Mutating an antibody against a Thorarchaeota Toprim domain protein

The target was a Toprim domain-containing protein from Candidatus Thorarchaeota, with this sequence: MKKKNMDSLRRKEELHRTPEIKQMKTQKLQNNERALLDILQSLDSKYENLIIVVEGKRDFSVLRNLGVKAPIIKTQSRLPRYRIVEKIVDKAGEKGIVLILTDYDQEGIEICRYLERELELSGVKTLQGVRGRIRKLMANWRCIEEFVSLLERSDSPEASHHQS

The starting antibody Fv, numbered sequentially along its heavy (H:) and light (L:) chains, with prefixes reserved for its residues: VH: QVQLVESGAEVKKPGSSVKVSCKASGGSLNNYYISWVRQAPGRGLEWMGRFYPFVEYANYAQNFPGRVTITADKSTSTVYMELRSLTSDDTAVYYCARELSNGGMDVWGQGTMVTVSS VL: AIRMTQSPSTLSASVGDRVTITCRASQTIRTNLAWYQQKPGKAPKLLIYDASSLQSGVPSRFSGSGSGTEFTLTISSLQPDDFATYYCQQSKAGGPRTFGQGTRLEIK

Predicted structure:
Amino acid sequence: MKKKNMDSLRRKEELHRTPEIKQMKTQKLQNNERALLDILQSLDSKYENLIIVVEGKRDFSVLRNLGVKAPIIKTQSRLPRYRIVEKIVDKAGEKGIVLILTDYDQEGIEICRYLERELELSGVKTLQGVRGRIRKLMANWRCIEEFVSLLERSDSPEASHHQS
Amino acid sequence: QVQLVESGAEVKKPGSSVKVSCKASGGSLNNYYISWVRQAPGRGLEWMGRFYPFVEYANYAQNFPGRVTITADKSTSTVYMELRSLTSDDTAVYYCARELSNGGMDVWGQGTMVTVSS
Amino acid sequence: AIRMTQSPSTLSASVGDRVTITCRASQTIRTNLAWYQQKPGKAPKLLIYDASSLQSGVPSRFSGSGSGTEFTLTISSLQPDDFATYYCQQSKAGGPRTFGQGTRLEIK
């Protein structure tokens, strides 16, 4: 649960979801969800010099809680997009490989296309195939934040706490 | 209902490779992990790795570094395990097994004996 | 990898006995544990999943219990068909599967 409760009214959505969350805690991960978890937890060991790009703070937190240790850059900021691209290119250097995990809704896809184009022009490789495999395993999910459900099952790994 | 049938026994020389097949009937393997488990004569069960055909994702036990490759042919509902650089310590029965979402392996192949001798 | 240690390695018992086999994990696996029976020359057969859930078609004299790092398989009244080797196996998500070393159950 959250540290402090003055988000209590935001909890209207959380309360509506509580029975589903309890049901998930008594259930095992489905096969596609297990494969999704495996891919996410293998990223650090499988790809040297990996950089991950997400939209916001909740996406960052979910990936850290899943044990992903690669550097993560967020697209939601006061910076214009070209400055975010510069940040990614600077972090990548000559050998960096970038996985773009913006959401799979309309806005997230548009951000992803922009970043892929700009990074390609800068000579930075992106893991488009990995993004595609993740999408396949997400079934009806569209948002990276929904990966929190992978931590809420009876066979889920223990959450990794990270300092934000 | 789902049955897993493995390829026949093999006799191999040290240094060679073996590729064992595991064919499903009565159902698809596409949305299941398929594990490979071996058992040396008189010994216990040893998990080697698993493969998820839908996205062609594999993971492997650490005690077979670089020696195991698991693949599939979706059109024939067949999963393959290749073990390279064989030694006599690899003499074992090799099983494929379907892993359920609960983590249990409910359907097993009949086992493939691989004998490695010079 | 998570080590699974079974005890005893060999157990002698008579028909009708209550027998217990234990399995210890090197770290918590919650309830992500399965038990298998294997007879010579045959593939393993799933008995128990989720530490305590009985697989379809398995006699009710088999039961499992435990969570965290300590688990037991119990046969309440041993039958002649139960003389076999038993394995535990952990299935914690995000990692390799591992089996215990096995417990051979012999007729006394």

All structures and binding outcomes here are computational predictions, and none came from an assay.

Once H:V55D was introduced in design 1, the antibody became a far weaker predicted binder than the starting sequence, which remained the reference. In CDR-H2, the valine had rested against the target's R133, K136 and L137. With aspartate, the model could not place the antibody reliably. Two basic neighbors might seem to invite an acid, but this spot probably needs a nonpolar group against the leucine and the hydrocarbon stems of those long side chains.

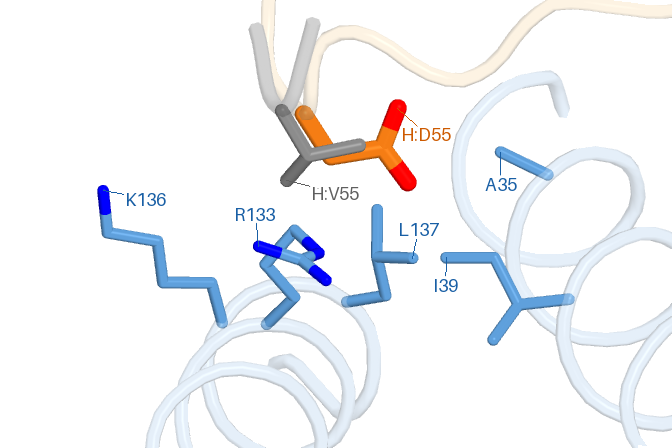
H:V55D overlaid on the reference pose near R133, K136 and L137, with the old side chain gray, the new one orange and target residues blue. Throughout, dashed lines are the polar contacts of just the one model drawn; the text counts only contacts that most of the models share.

Under H:Y52I and L:D50Y, the modelled interface of design 2 became much weaker. H:Y52 had lain against the target's N31, A35 and L137 and hydrogen bonded to the backbone of N32, while L:D50 in CDR-L2 had formed a salt bridge with K28. No dependable pose emerged. Losing either the flat ring or the charge pair could have been responsible.

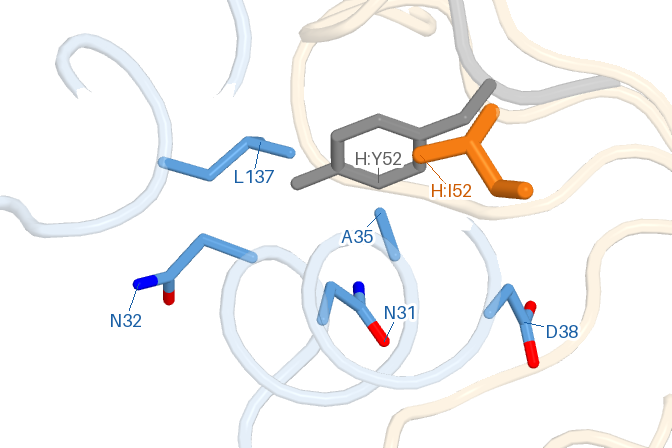
H:Y52I overlaid on the reference pose, beside target residues N31, N32, A35 and L137.

The model suggested that design 3, with H:Y33R, L:R30H and L:A93I, recognized the target far less well. H:Y33 in CDR-H1 had covered R34 and A35 and hydrogen bonded to D38. In the light chain, L:R30 had bonded to the backbone of R153 and S156, and L:A93 had made a backbone-to-backbone hydrogen bond with D155. The new pose was uncertain. Arginine beside the target's R34 may have been repelled, or isoleucine may have crowded the loop around D155, but the three effects could not be separated.

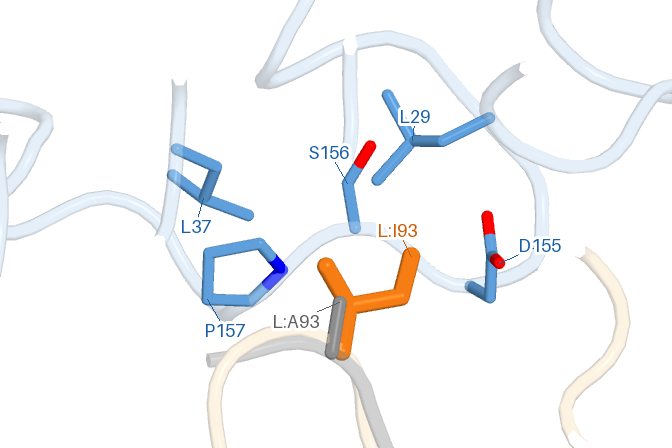
L:A93I overlaid on the reference pose, near the target's L37, D155, S156 and P157.

With H:Y32K and L:N32T, design 4 was predicted to bind about as tightly as the reference. The lysine packed against the target's N31, which the tyrosine had only grazed. The threonine kept neither the asparagine's hydrogen bond to K28 nor its contact with D155. Elsewhere, L:A93 reached L37 and H:R50 lost its close approach to the like-charged R34, while H:Y52 lost contact with N31 and H:Y57 lost its bond to the D38 backbone. Gains and losses may have cancelled, and neither mutation was kept.

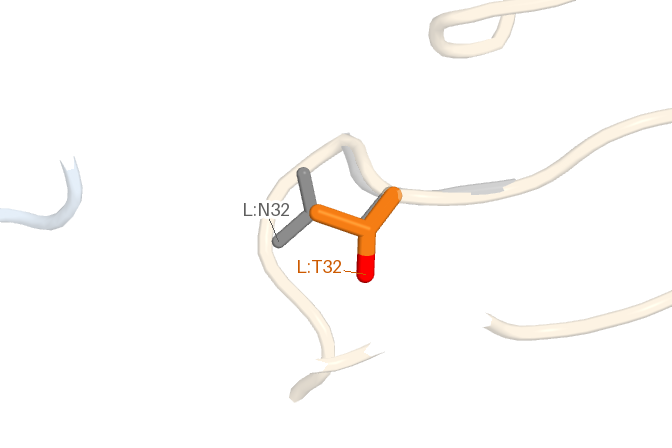
L:N32T with the old binder overlaid on the new pose, and no target residue near enough to draw.

Under H:N31P and H:V55A in design 5, the predicted interface became far weaker, with no trustworthy pose. H:N31 had made a backbone hydrogen bond to the target's own N31. Proline restricts the backbone and has no amide hydrogen, so it could have disturbed that part of CDR-H1. Alanine would cover less of R133, K136 and L137 than valine, another plausible cost.

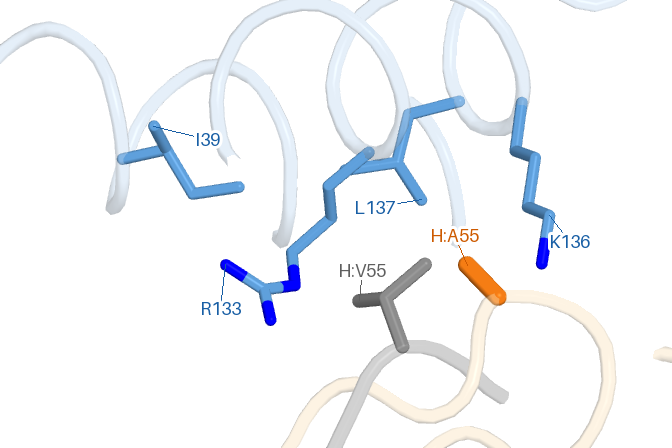
H:V55A among the target's I39, R133, K136 and L137.

The model suggested that H:Y52D, H:E99D and H:S101A severely hindered recognition in design 6, which had no settled pose. Aspartate replaced the ring over A35 and L137 with a small charged group, a poor match for nonpolar surface. In CDR-H3, shortening H:E99 may have strained its salt bridge with R34, and H:S101 had been touching Q30. Any of the three could have contributed.

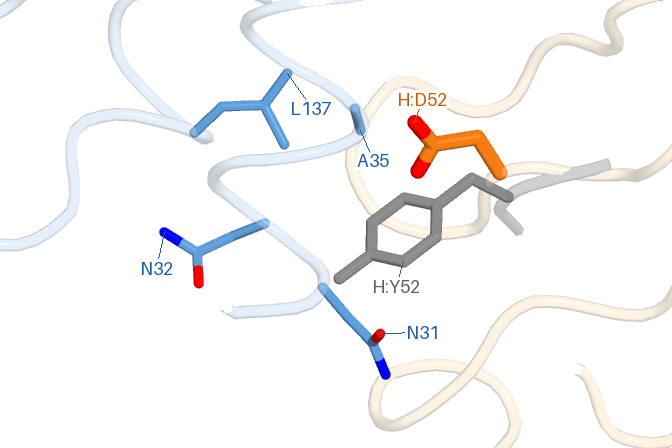
H:Y52D overlaid on the reference pose, facing the target's N31, N32, A35 and L137.

Once H:N102I was introduced in design 7, the antibody was expected to be neither a tighter nor a weaker binder. Isoleucine leaned on the target's K28 as asparagine had, although nearby H:S101 lost touch with Q30. This CDR-H3 position seemed to accept polar or nonpolar contact, and the reference stayed unchanged.

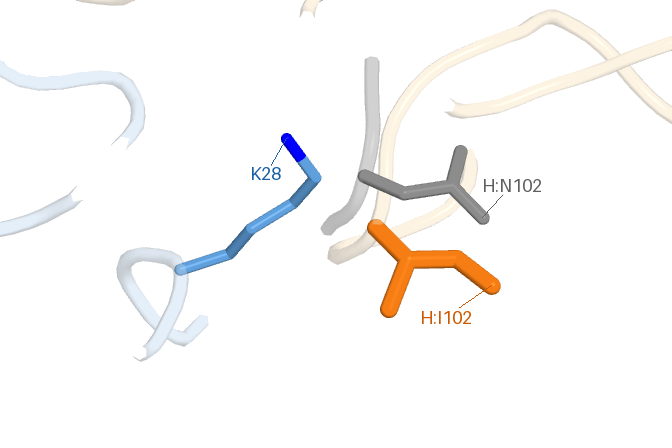
H:N102I next to the target's K28.

Under H:Y57G, the computed interface of design 8 became much weaker. This CDR-H2 tyrosine had packed against D38 and I39 on a target helix and hydrogen bonded to the D38 backbone. Without it, no reliable pose was found. Glycine removes the whole side chain and loosens the loop, so both lost packing and added flexibility may have mattered.

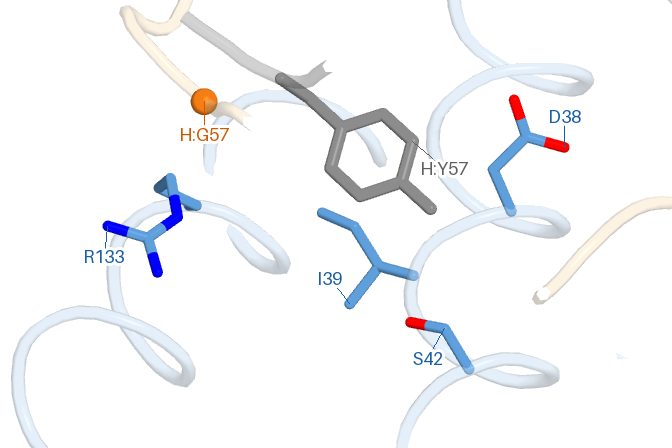
H:Y57G near the target's D38, I39, S42 and R133.

The model suggested that H:L100F enhanced recognition, and design 9 became the reference. The leucine had made a backbone hydrogen bond to R34, whereas the phenylalanine in this comparison only brushed the target's N31. H:Y57 also lost its bond to the D38 backbone, and H:S101 its contact with Q30. These contacts did not explain the gain, though a ring might help support the shape of CDR-H3.

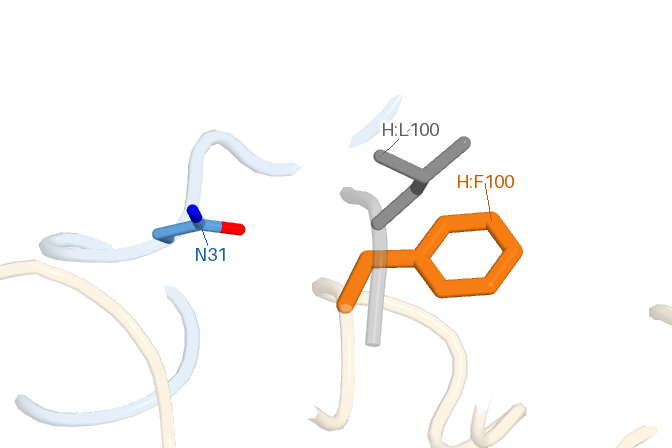
H:L100F beside the target's N31.

Once H:Y33S, H:Y57S and L:D50I were added in design 10, the antibody became a much weaker predicted binder and could not be placed with confidence. In the new reference, H:Y33 had packed on A35 and D38 and hydrogen bonded to D38, while H:Y57 had covered D38 and I39 and bonded to S42. Serine keeps a hydroxyl but lacks tyrosine's reach and broad face. Isoleucine also could not replace the L:D50 salt bridge to K28, so the blame could not be pinned on one mutation.

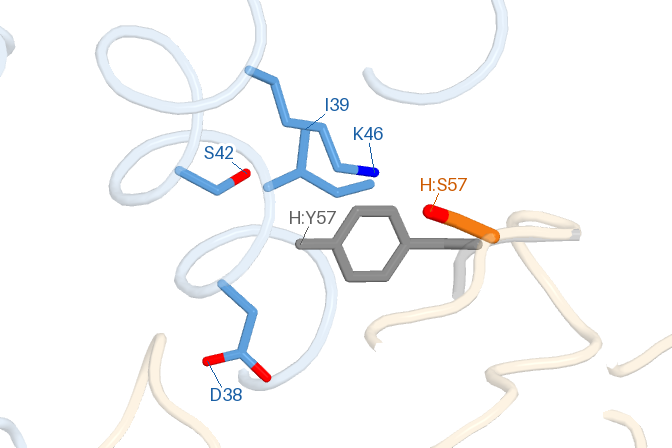
H:Y57S overlaid on the reference pose, near the target's D38, I39, S42 and K46.

Under H:Y32G, the modelled interface of design 11 became far weaker. Both tyrosine and glycine made only glancing contact with the target's N31, so direct contacts offered no explanation. Since lysine had been tolerated here in design 4, CDR-H1 may need a substantial side chain to hold its shape, though not necessarily an aromatic one.

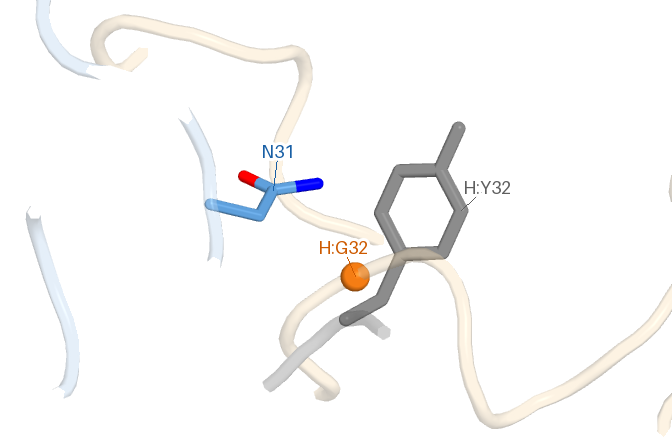
H:Y32G beside the target's N31.

The model suggested that H:Y52F, H:F54Y and H:Y57F greatly enhanced recognition, making design 12 the reference, with H:L100F retained. All three CDR-H2 positions kept their rings. H:F52 still lay on N31, A35 and L137 but gave up the bond to the N32 backbone, and H:Y54 still rested on K136. H:F57 kept D38 and I39 and now packed against S42 instead of hydrogen bonding to it. Elsewhere, H:Y33 gained packing on R34 and L:N32 a hydrogen bond to K28, while L:G94 lost a backbone bond to D38.

The hydroxyls at H:52 and H:57 thus appeared dispensable. Burying a hydroxyl costs its interactions with water, so plain rings may suit the surface around A35, I39 and L137 better. None of the three mutations was tried alone, however, so the credit belonged to the set.

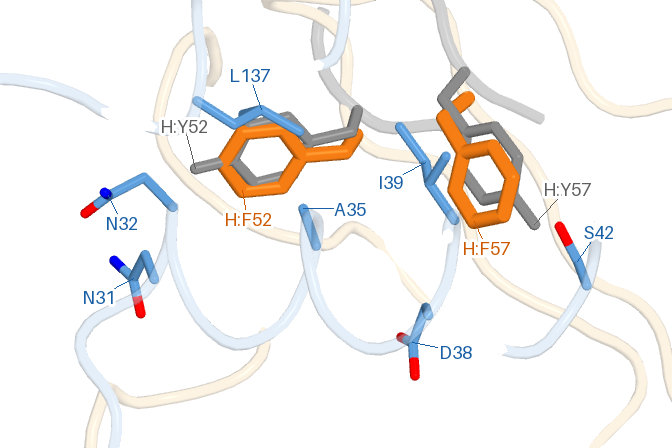
H:Y52F and H:Y57F against target residues including N31, A35, D38, I39, S42 and L137.

Once L:R30K and L:S91D were introduced, design 13 became a tighter predicted binder and took over as the reference. In CDR-L1, the arginine had bonded to the backbone of S154 and S156 and paired with E158, but had also sat near the like-charged K25. Lysine only skimmed that target loop. In CDR-L3, the serine had grazed D155, and the aspartate made no consistent contact. H:F52 gained packing on N32, while R34 lost its salt bridge with H:E99 and a backbone bond to H:F100 that had come and gone between models. Relief of repulsion from K25 may have helped, but the contacts did not clearly account for the improvement.

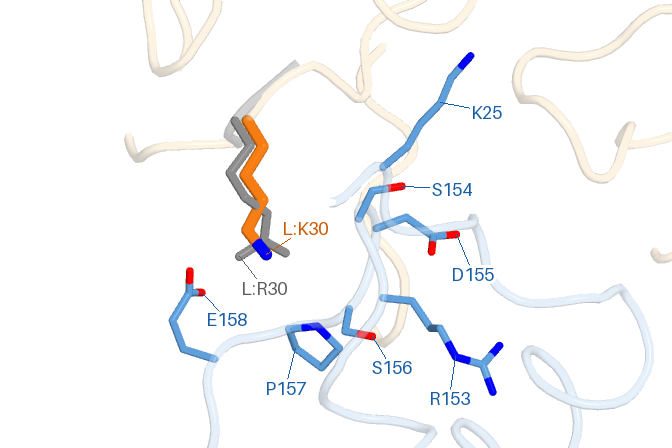
L:R30K near the target's K25 and the stretch from R153 to E158.

Under H:F100H in design 14, the predicted interface became neither stronger nor weaker, and phenylalanine stayed. It had touched R34 lightly, and histidine was similarly marginal against N31 and R34. Either ring seemed acceptable, consistent with a role other than close packing on the target.

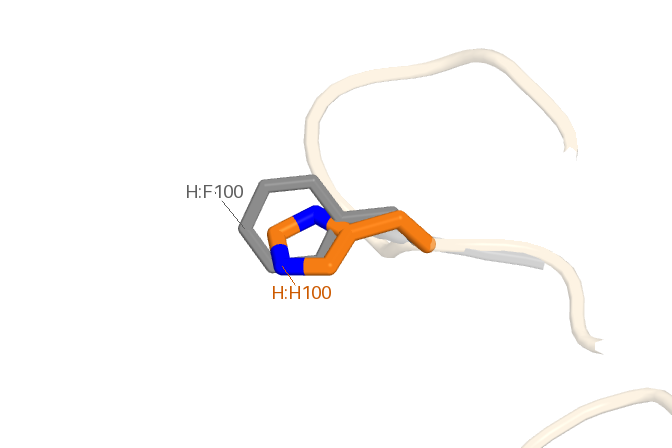
H:F100H, with no target residue close enough to be shown.

The best overall was design 13, carrying H:Y52F, H:F54Y, H:Y57F, H:L100F, L:R30K and L:S91D. It was predicted to bind far better than the start, with a confidently modelled interface.

Its sequence was: VH: QVQLVESGAEVKKPGSSVKVSCKASGGSLNNYYISWVRQAPGRGLEWMGRFFPYVEFANYAQNFPGRVTITADKSTSTVYMELRSLTSDDTAVYYCAREFSNGGMDVWGQGTMVTVSS VL: AIRMTQSPSTLSASVGDRVTITCRASQTIKTNLAWYQQKPGKAPKLLIYDASSLQSGVPSRFSGSGSGTEFTLTISSLQPDDFATYYCQQDKAGGPRTFGQGTRLEIK

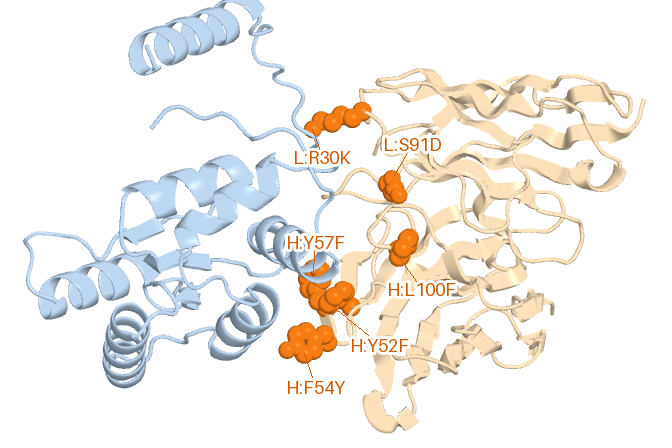
The whole final complex, with the target pale blue, the binder pale orange and side chains that differ from the start as orange spheres.

The predictions favored an interface carried largely by CDR-H2 on the target's helices. That meant rings at H:52 and H:57 over A35, I39 and L137, best as phenylalanines alongside H:Y54 on K136, and nonpolar valine at H:55 against R133, K136 and L137. The target's D38 was held by hydrogen bonds from H:Y33 and H:N59 and a salt bridge from H:R50. On the target's loops, the best design paired L:D50 with K28 and L:K92 with E158, and kept L:A93 against D155, although these contacts were never tested singly.

The predictions also favored a ring at H:100 and tolerated isoleucine at H:102. They argued most directly against aspartate at H:55 and glycine at H:32 or H:57. With less certainty, because other mutations came along, they disfavored removing the rings at H:33 and H:52 or the acid at L:50. Keeping aromatic cover on the helices appeared to matter more than preserving every hydrogen bond.